# Substitutions in a minibinder against a Providencia winged helix-turn-helix protein

The binder covers a largely helical surface of its target, a winged helix-turn-helix domain-containing protein from Providencia, where leucines and aromatic rings lie among lysines and arginines. All structures and outcomes here are model predictions, not experimental results.

Target: MTDLPTVQNLMDNIDYNEKESMILLSGNVVYNPLKRTLSREKNVVNLSENESCLLKLLLIKTNSKREVMYEIWEKRGTIVTESSYYKLVRQLRQSFKKVDSMKI

Starting binder, 76 residues: QIILILSKKVAKRAKKLKKFLELTEKIDKIVDKLKKKIKKKLKKENDEEAEELFKILDKIQFYLQDKVDDEFFSSL

Structure prediction before any mutation:
């Protein structure tokens, strides 16, 4: 019993991961959804609320661009175009570049 | 250690997200380079033609970004 992982151990790990997870991305970049940060080594980049929401949705939850636009803007009554979505994608891309680049 | 357990499914999505972001950047850079070349080759009296070409490039850019987006989400 105690020599092997039990079903309870696996379920505890699942619950724990959902509540307190930091997410390791490629290139040793760590995303912290609670703090809204990207970090790599000593570099830390703060994400805007929308950038963090986008990244979280793309990594964990949504299966479509439409769902992303709903969750970020339309839920709060803001009407946006696909231009706003791709601008946000560009902003997130720049944040990844900042955390990967030489120290600022 | 918790990141590792959570990240098998998320690691696959993160890898695909990296490819997605790289492709969107390539599209943006190509369109920007083309716009700059058009502006250099067309003189000031050709501003209307340059604006029409930019509109076409904008449509192509959105189309390509939409296709890259579809591929990303369909692969999840």

The binder's first helix runs from the target's Leu25, Leu58 and Leu59 to its Arg93, Phe96 and Lys97. The second helix also touches target Leu58, and covers Asn63 to Lys65, Tyr85 and Tyr86. Each mutant is made from the best design so far, called the template.

Mutant 1. Summary for Q65S: a neutral change in predicted binding. Binder Gln65, in the second helix, rests against target Tyr86 and shares a backbone hydrogen bond with it. Serine keeps the packing and drops the bond, apparently at little cost.

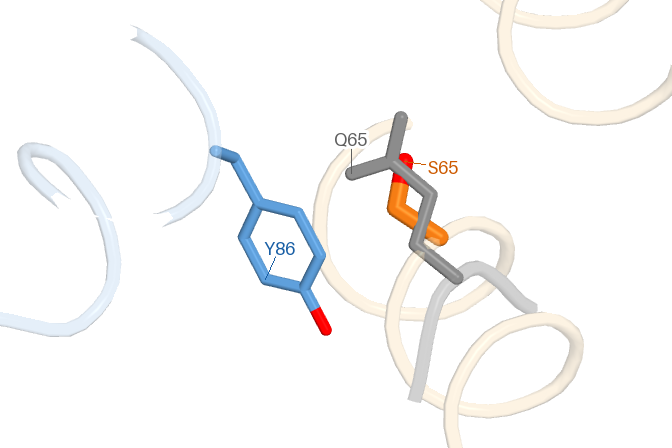
Q65S beside target Tyr86, with the old side chain gray, the new one orange and target residues blue. Each close-up shows one of several predicted models, with close polar atoms joined by dashes; some don't hold up in repeat predictions, and the text doesn't count them.

Mutant 2. In this model, E25Y with D66W appears to leave the binder far worse at binding the target. Binder Glu25 and Asp66 form salt bridges with target Lys97 and Lys65, respectively. With both acids replaced by bulky aromatics, the binder cannot be placed reliably. Lost charge pairing or crowding could be responsible, at either position.

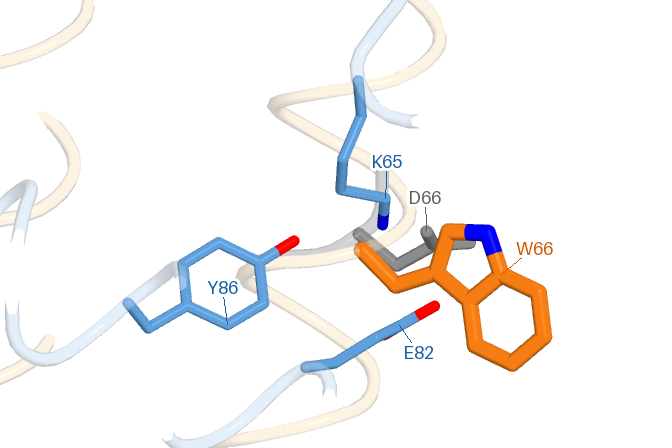
D66W laid onto the template's pose, with target Lys65, Glu82 and Tyr86.

Mutant 3. Swapped into the template, I5P does not appreciably alter predicted binding. Position 5 lies in the binder's strand, where neither isoleucine nor proline touches the target consistently, which may explain why a residue so poorly suited to strands is tolerated.

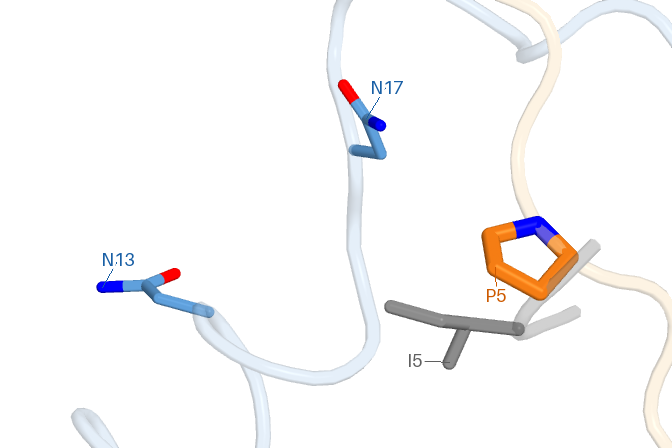
I5P with target Asn13 and Asn17.

Mutant 4. The computed outcome of I2P is a complex about as stable as before. Binder Ile2, in a loop, has no lasting target contact. Proline rests against target Met22, and binder Leu4 meets target Val30, but these peripheral contacts seem to add little.

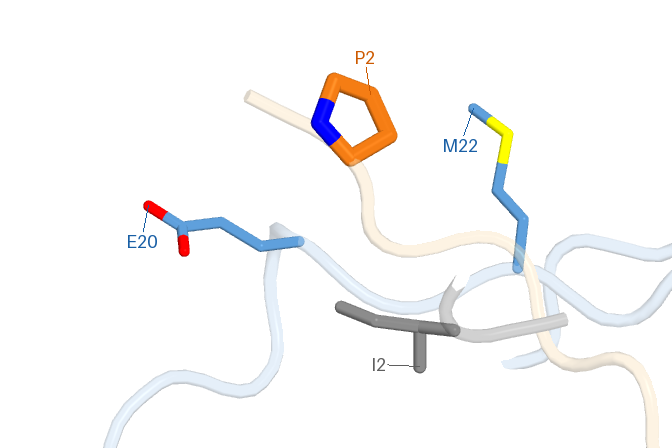
I2P with target Glu20 and Met22, the old binder laid onto the new pose.

Mutant 5. The binder is altered by F73E, and its predicted grip is greatly loosened. Binder Phe73, in the second helix, lies against target Leu58, Asn63, Ser64 and Lys65. Glutamate stays beside Asn63 and Ser64 and hydrogen bonds to the Lys65 backbone, but loses Leu58. A polar bond is probably poor compensation for that hydrophobic contact.

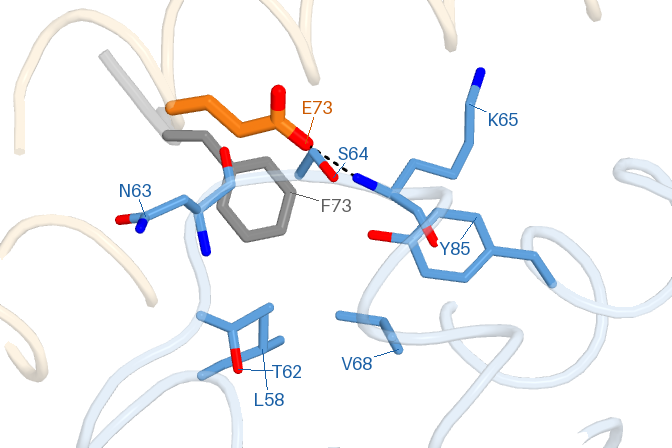
F73E with target Leu58, Asn63, Ser64, Lys65 and their neighbors.

Mutant 6. Summary for L21M with K29R: a large predicted setback. In the first helix, binder Leu21 sits against target Arg93 and Phe96; methionine keeps Arg93 but trades Phe96 for Leu92. Binder Lys29 lies near the like charge of target Lys97, whereas arginine finds no regular partner. Binder Arg13 also shifts a hydrogen bond from the backbone of target Thr62 to that of Lys61. Losing Phe96 is a plausible cause, though neither substitution is tested alone.

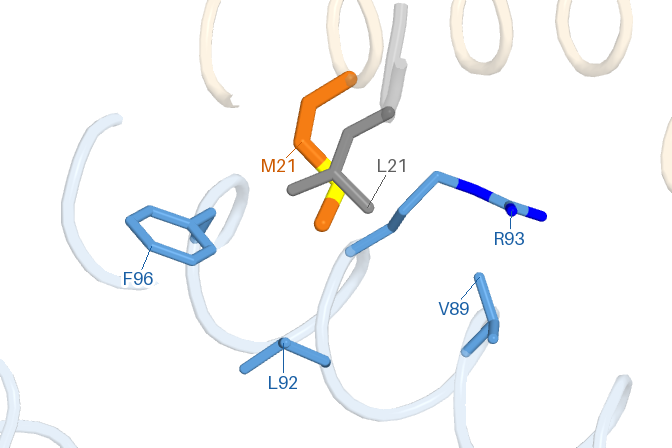
L21M with target Val89, Leu92, Arg93 and Phe96.

Mutant 7. In this model, I5L appears to leave the binder no better or worse at binding. Unlike isoleucine, binder Leu5 engages target Met22, through a hydrogen bond between their backbones. Since proline is also neutral here, the position seems to matter little.

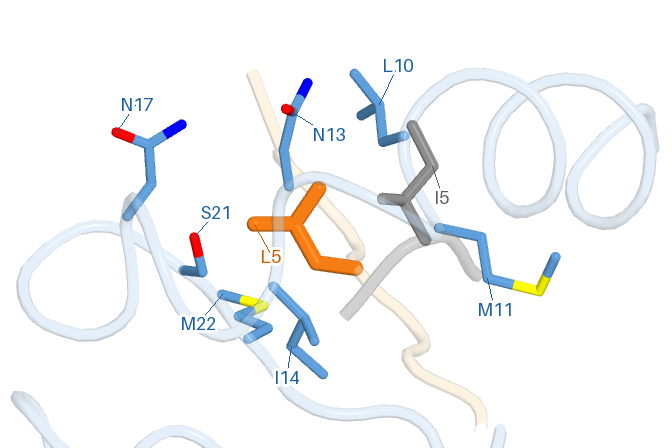
I5L with target Met22 and nearby residues, the old binder laid onto the new pose.

Mutant 8. Swapped into the template, L6F and D66M leave predicted binding about the same. In a binder loop, Phe6 grazes target Met11, where leucine has no settled contact. Binder Met66 keeps the backbone hydrogen bond with target Tyr86 but lacks both aspartate's salt bridge to target Lys65 and its like-charge approach to target Glu82. Those electrostatic changes may offset each other.

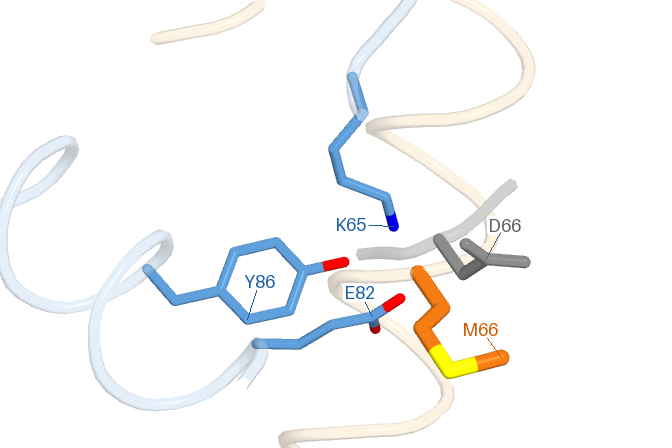
D66M with target Lys65, Glu82 and Tyr86.

Mutant 9. The computed outcome of Q65L is a more stable complex. Binder Leu65 keeps glutamine's packing and backbone hydrogen bond with target Tyr86, and binder Asp66 gains a hydrogen bond to the same tyrosine. Leucine probably offers the ring a better nonpolar surface than glutamine or serine does. This mutant becomes the template.

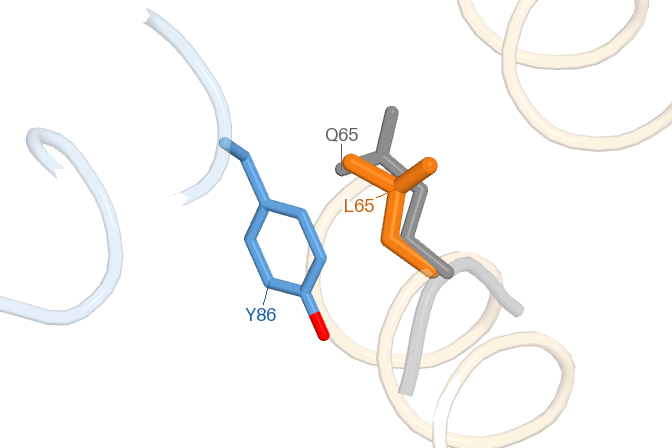
Q65L beside target Tyr86.

Mutant 10. The binder is altered by K18F and F73M, and its predicted grip is tightened. Binder Lys18, in the first helix, has no stable partner, whereas phenylalanine reaches target Phe96. Binder Met73 preserves the contacts with target Leu58 and Asn63 to Lys65, although binder Leu17 loses target Leu58 and Leu59. The new aromatic pairing may help, as may methionine's flexible fit, but their effects cannot be separated. Both substitutions join Q65L in the template.

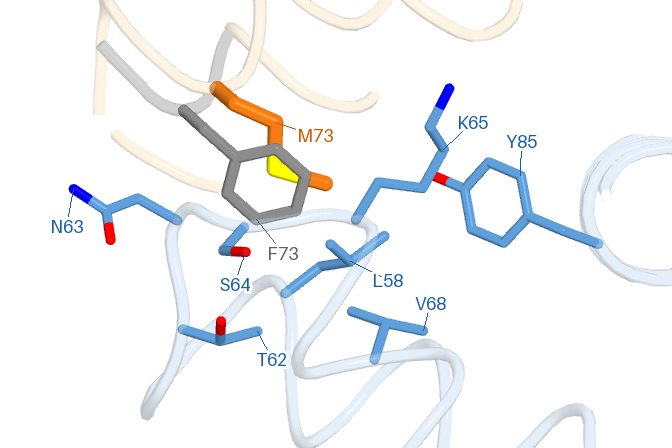
F73M with target Leu58, Asn63, Ser64, Lys65 and their neighbors.

Mutant 11. Summary for E25D: a neutral change in modelled binding. Binder Glu25 leans on target Arg93 and pairs with target Lys97. The shorter aspartate keeps both and adds a salt bridge to Arg93, suggesting that either acid suits this basic patch.

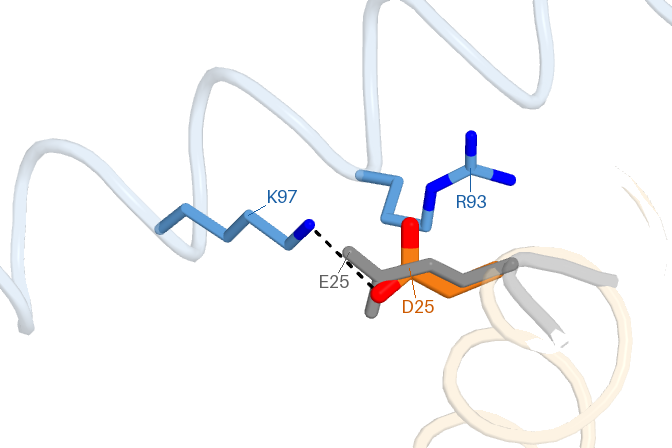
E25D with target Arg93 and Lys97.

Mutant 12. In this model, D69N appears to leave binding much as it is. Binder Asp69, in the second helix, touches target Lys65 and Tyr85 and hydrogen bonds to the latter. Asparagine keeps its hold on Tyr85 while exchanging Lys65 for target Tyr86, so the charge seems dispensable.

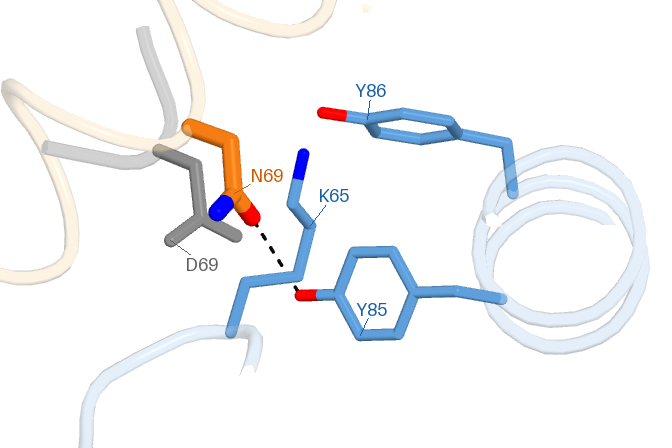
D69N with target Lys65, Tyr85 and Tyr86.

Mutant 13. Swapped into the template, A14N and L21Y severely impair predicted binding. Binder Ala14 sits against target Leu25, and binder Leu21 against target Arg93 and Phe96. The mutant has no trustworthy placement from which to read new contacts. Both substitutions put larger, more polar groups against hydrophobic surface, and either might disrupt the first helix's fit.

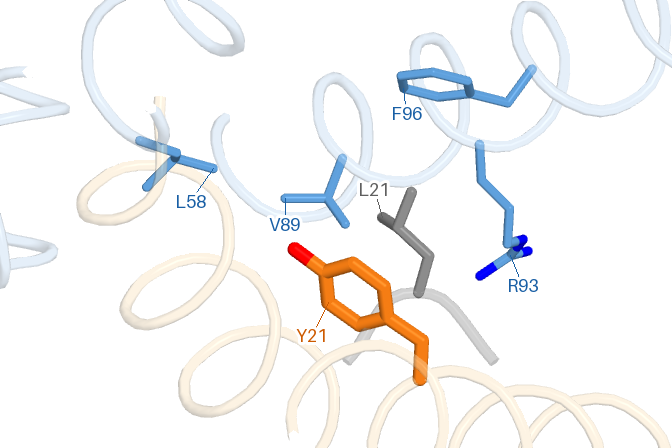
L21Y laid onto the template's pose, with target Leu58, Val89, Arg93 and Phe96.

Mutant 14. The computed outcome of K9R is a complex of essentially unchanged stability. Binder Lys9, early in the first helix, makes no persistent contact, while arginine hydrogen bonds to the backbone of target Ile60. Competition from water may leave that bond worth little.

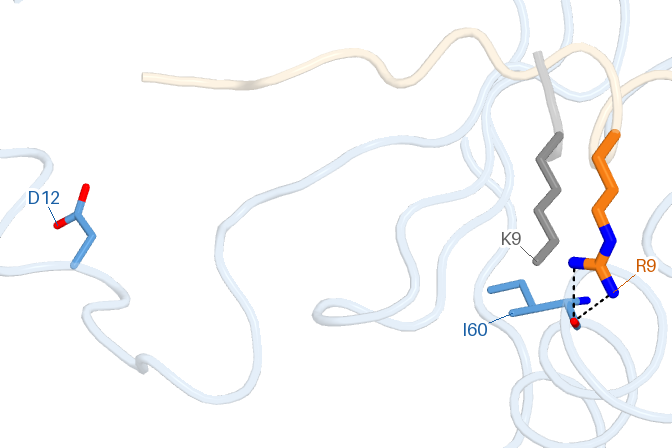
K9R with target Asp12 and Ile60.

Mutant 15. The binder is altered by I3P, and its predicted grip stays about the same. In the strand, binder Ile3 only brushes target Met11 and Glu20. Proline instead forms a main-chain hydrogen bond with target Met22, another contact near the binder's amino terminus that brings no evident benefit.

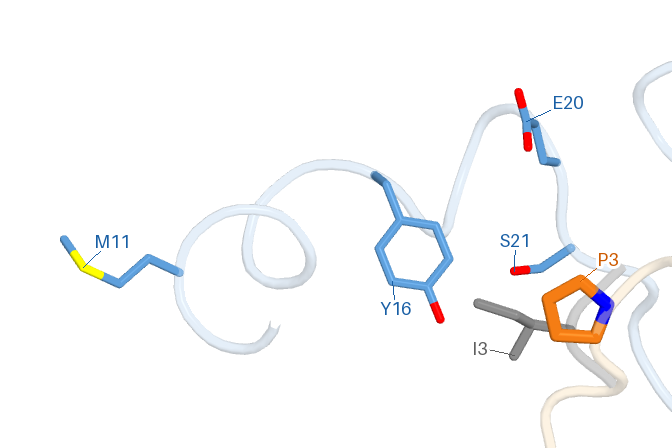
I3P with target Met11, Tyr16, Glu20 and Ser21.

Mutant 16. Summary for L21F: a neutral change in predicted affinity. Binder Phe21 retains leucine's contacts with target Arg93 and Phe96 and adds Val89 and Leu92. There appears to be room for a nonpolar ring, though the contacts do not explain why wider packing gains nothing.

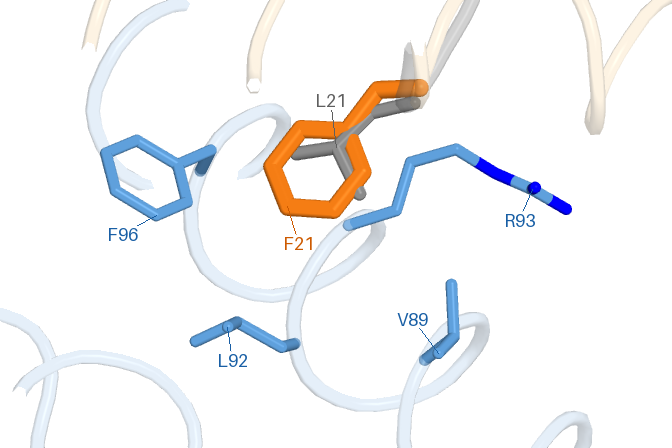
L21F with target Val89, Leu92, Arg93 and Phe96.

Mutant 17. In this model, E25D with D69N appears to leave the binder no better or worse at binding. Binder Asp25 again adds a salt bridge with target Arg93 to the one with Lys97. Binder Asn69 keeps the hydrogen bond to target Tyr85 and moves its packing from Lys65 to Tyr86. Each behaves as it does alone, and the template stands.

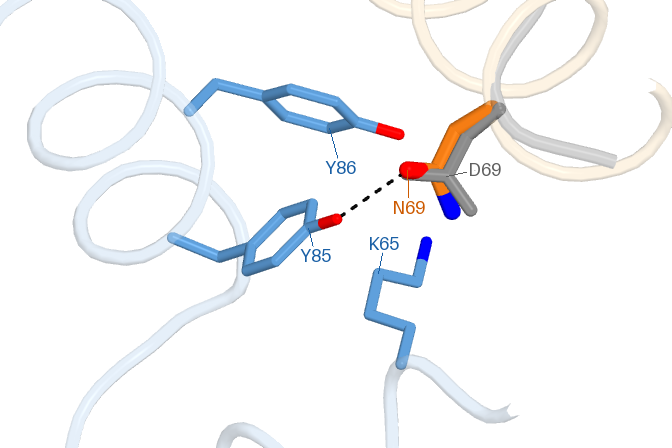
D69N in the double mutant, with target Lys65, Tyr85 and Tyr86.

The best design overall is mutant 10, which carries K18F, Q65L and F73M. It is predicted to bind better than the starting binder, and its interface is modelled with confidence.

Final binder: QIILILSKKVAKRAKKLFKFLELTEKIDKIVDKLKKKIKKKLKKENDEEAEELFKILDKIQFYLLDKVDDEFMSSL

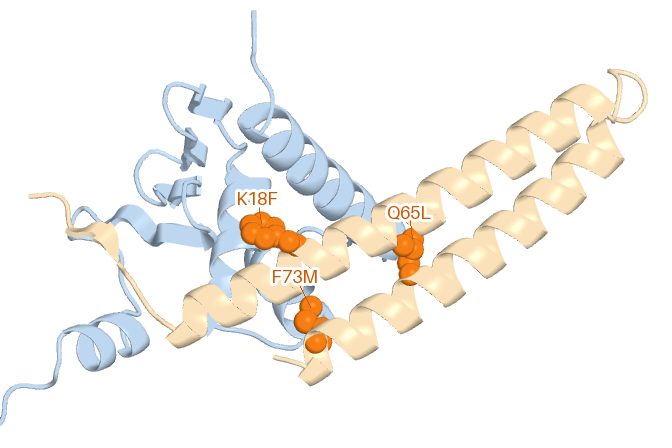
The final complex, with the target pale blue, the binder pale orange and the side chains changed by K18F, Q65L and F73M as orange spheres.

The predictions favor a binder with nonpolar side chains along the contact faces of both helices. On the second helix, they favor Leu65 against target Tyr86, the only gain traced to a single substitution, and methionine or phenylalanine at position 73 to reach target Leu58. On the first, they favor leucine or phenylalanine at position 21 against target Phe96, joined by binder Phe18, whose support comes only in combination with Met73. Binder Phe20, Phe62 and Phe72 also cover the target but are never varied.

Polar residues complete the modelled interface. Either acid at binder position 25 pairs with target Lys97, and aspartate or asparagine at 69 bonds to target Tyr85. Binder Arg13 bonds to the backbone of target Leu58, Leu59 and Thr62, while binder Thr24 and Asp28 engage target Arg93, though these binder positions are untested.

The predictions argue against glutamate at binder position 73 and against the pairs E25Y with D66W, L21M with K29R, and A14N with L21Y. Extra contacts near the binder's amino terminus leave computed binding about where it is.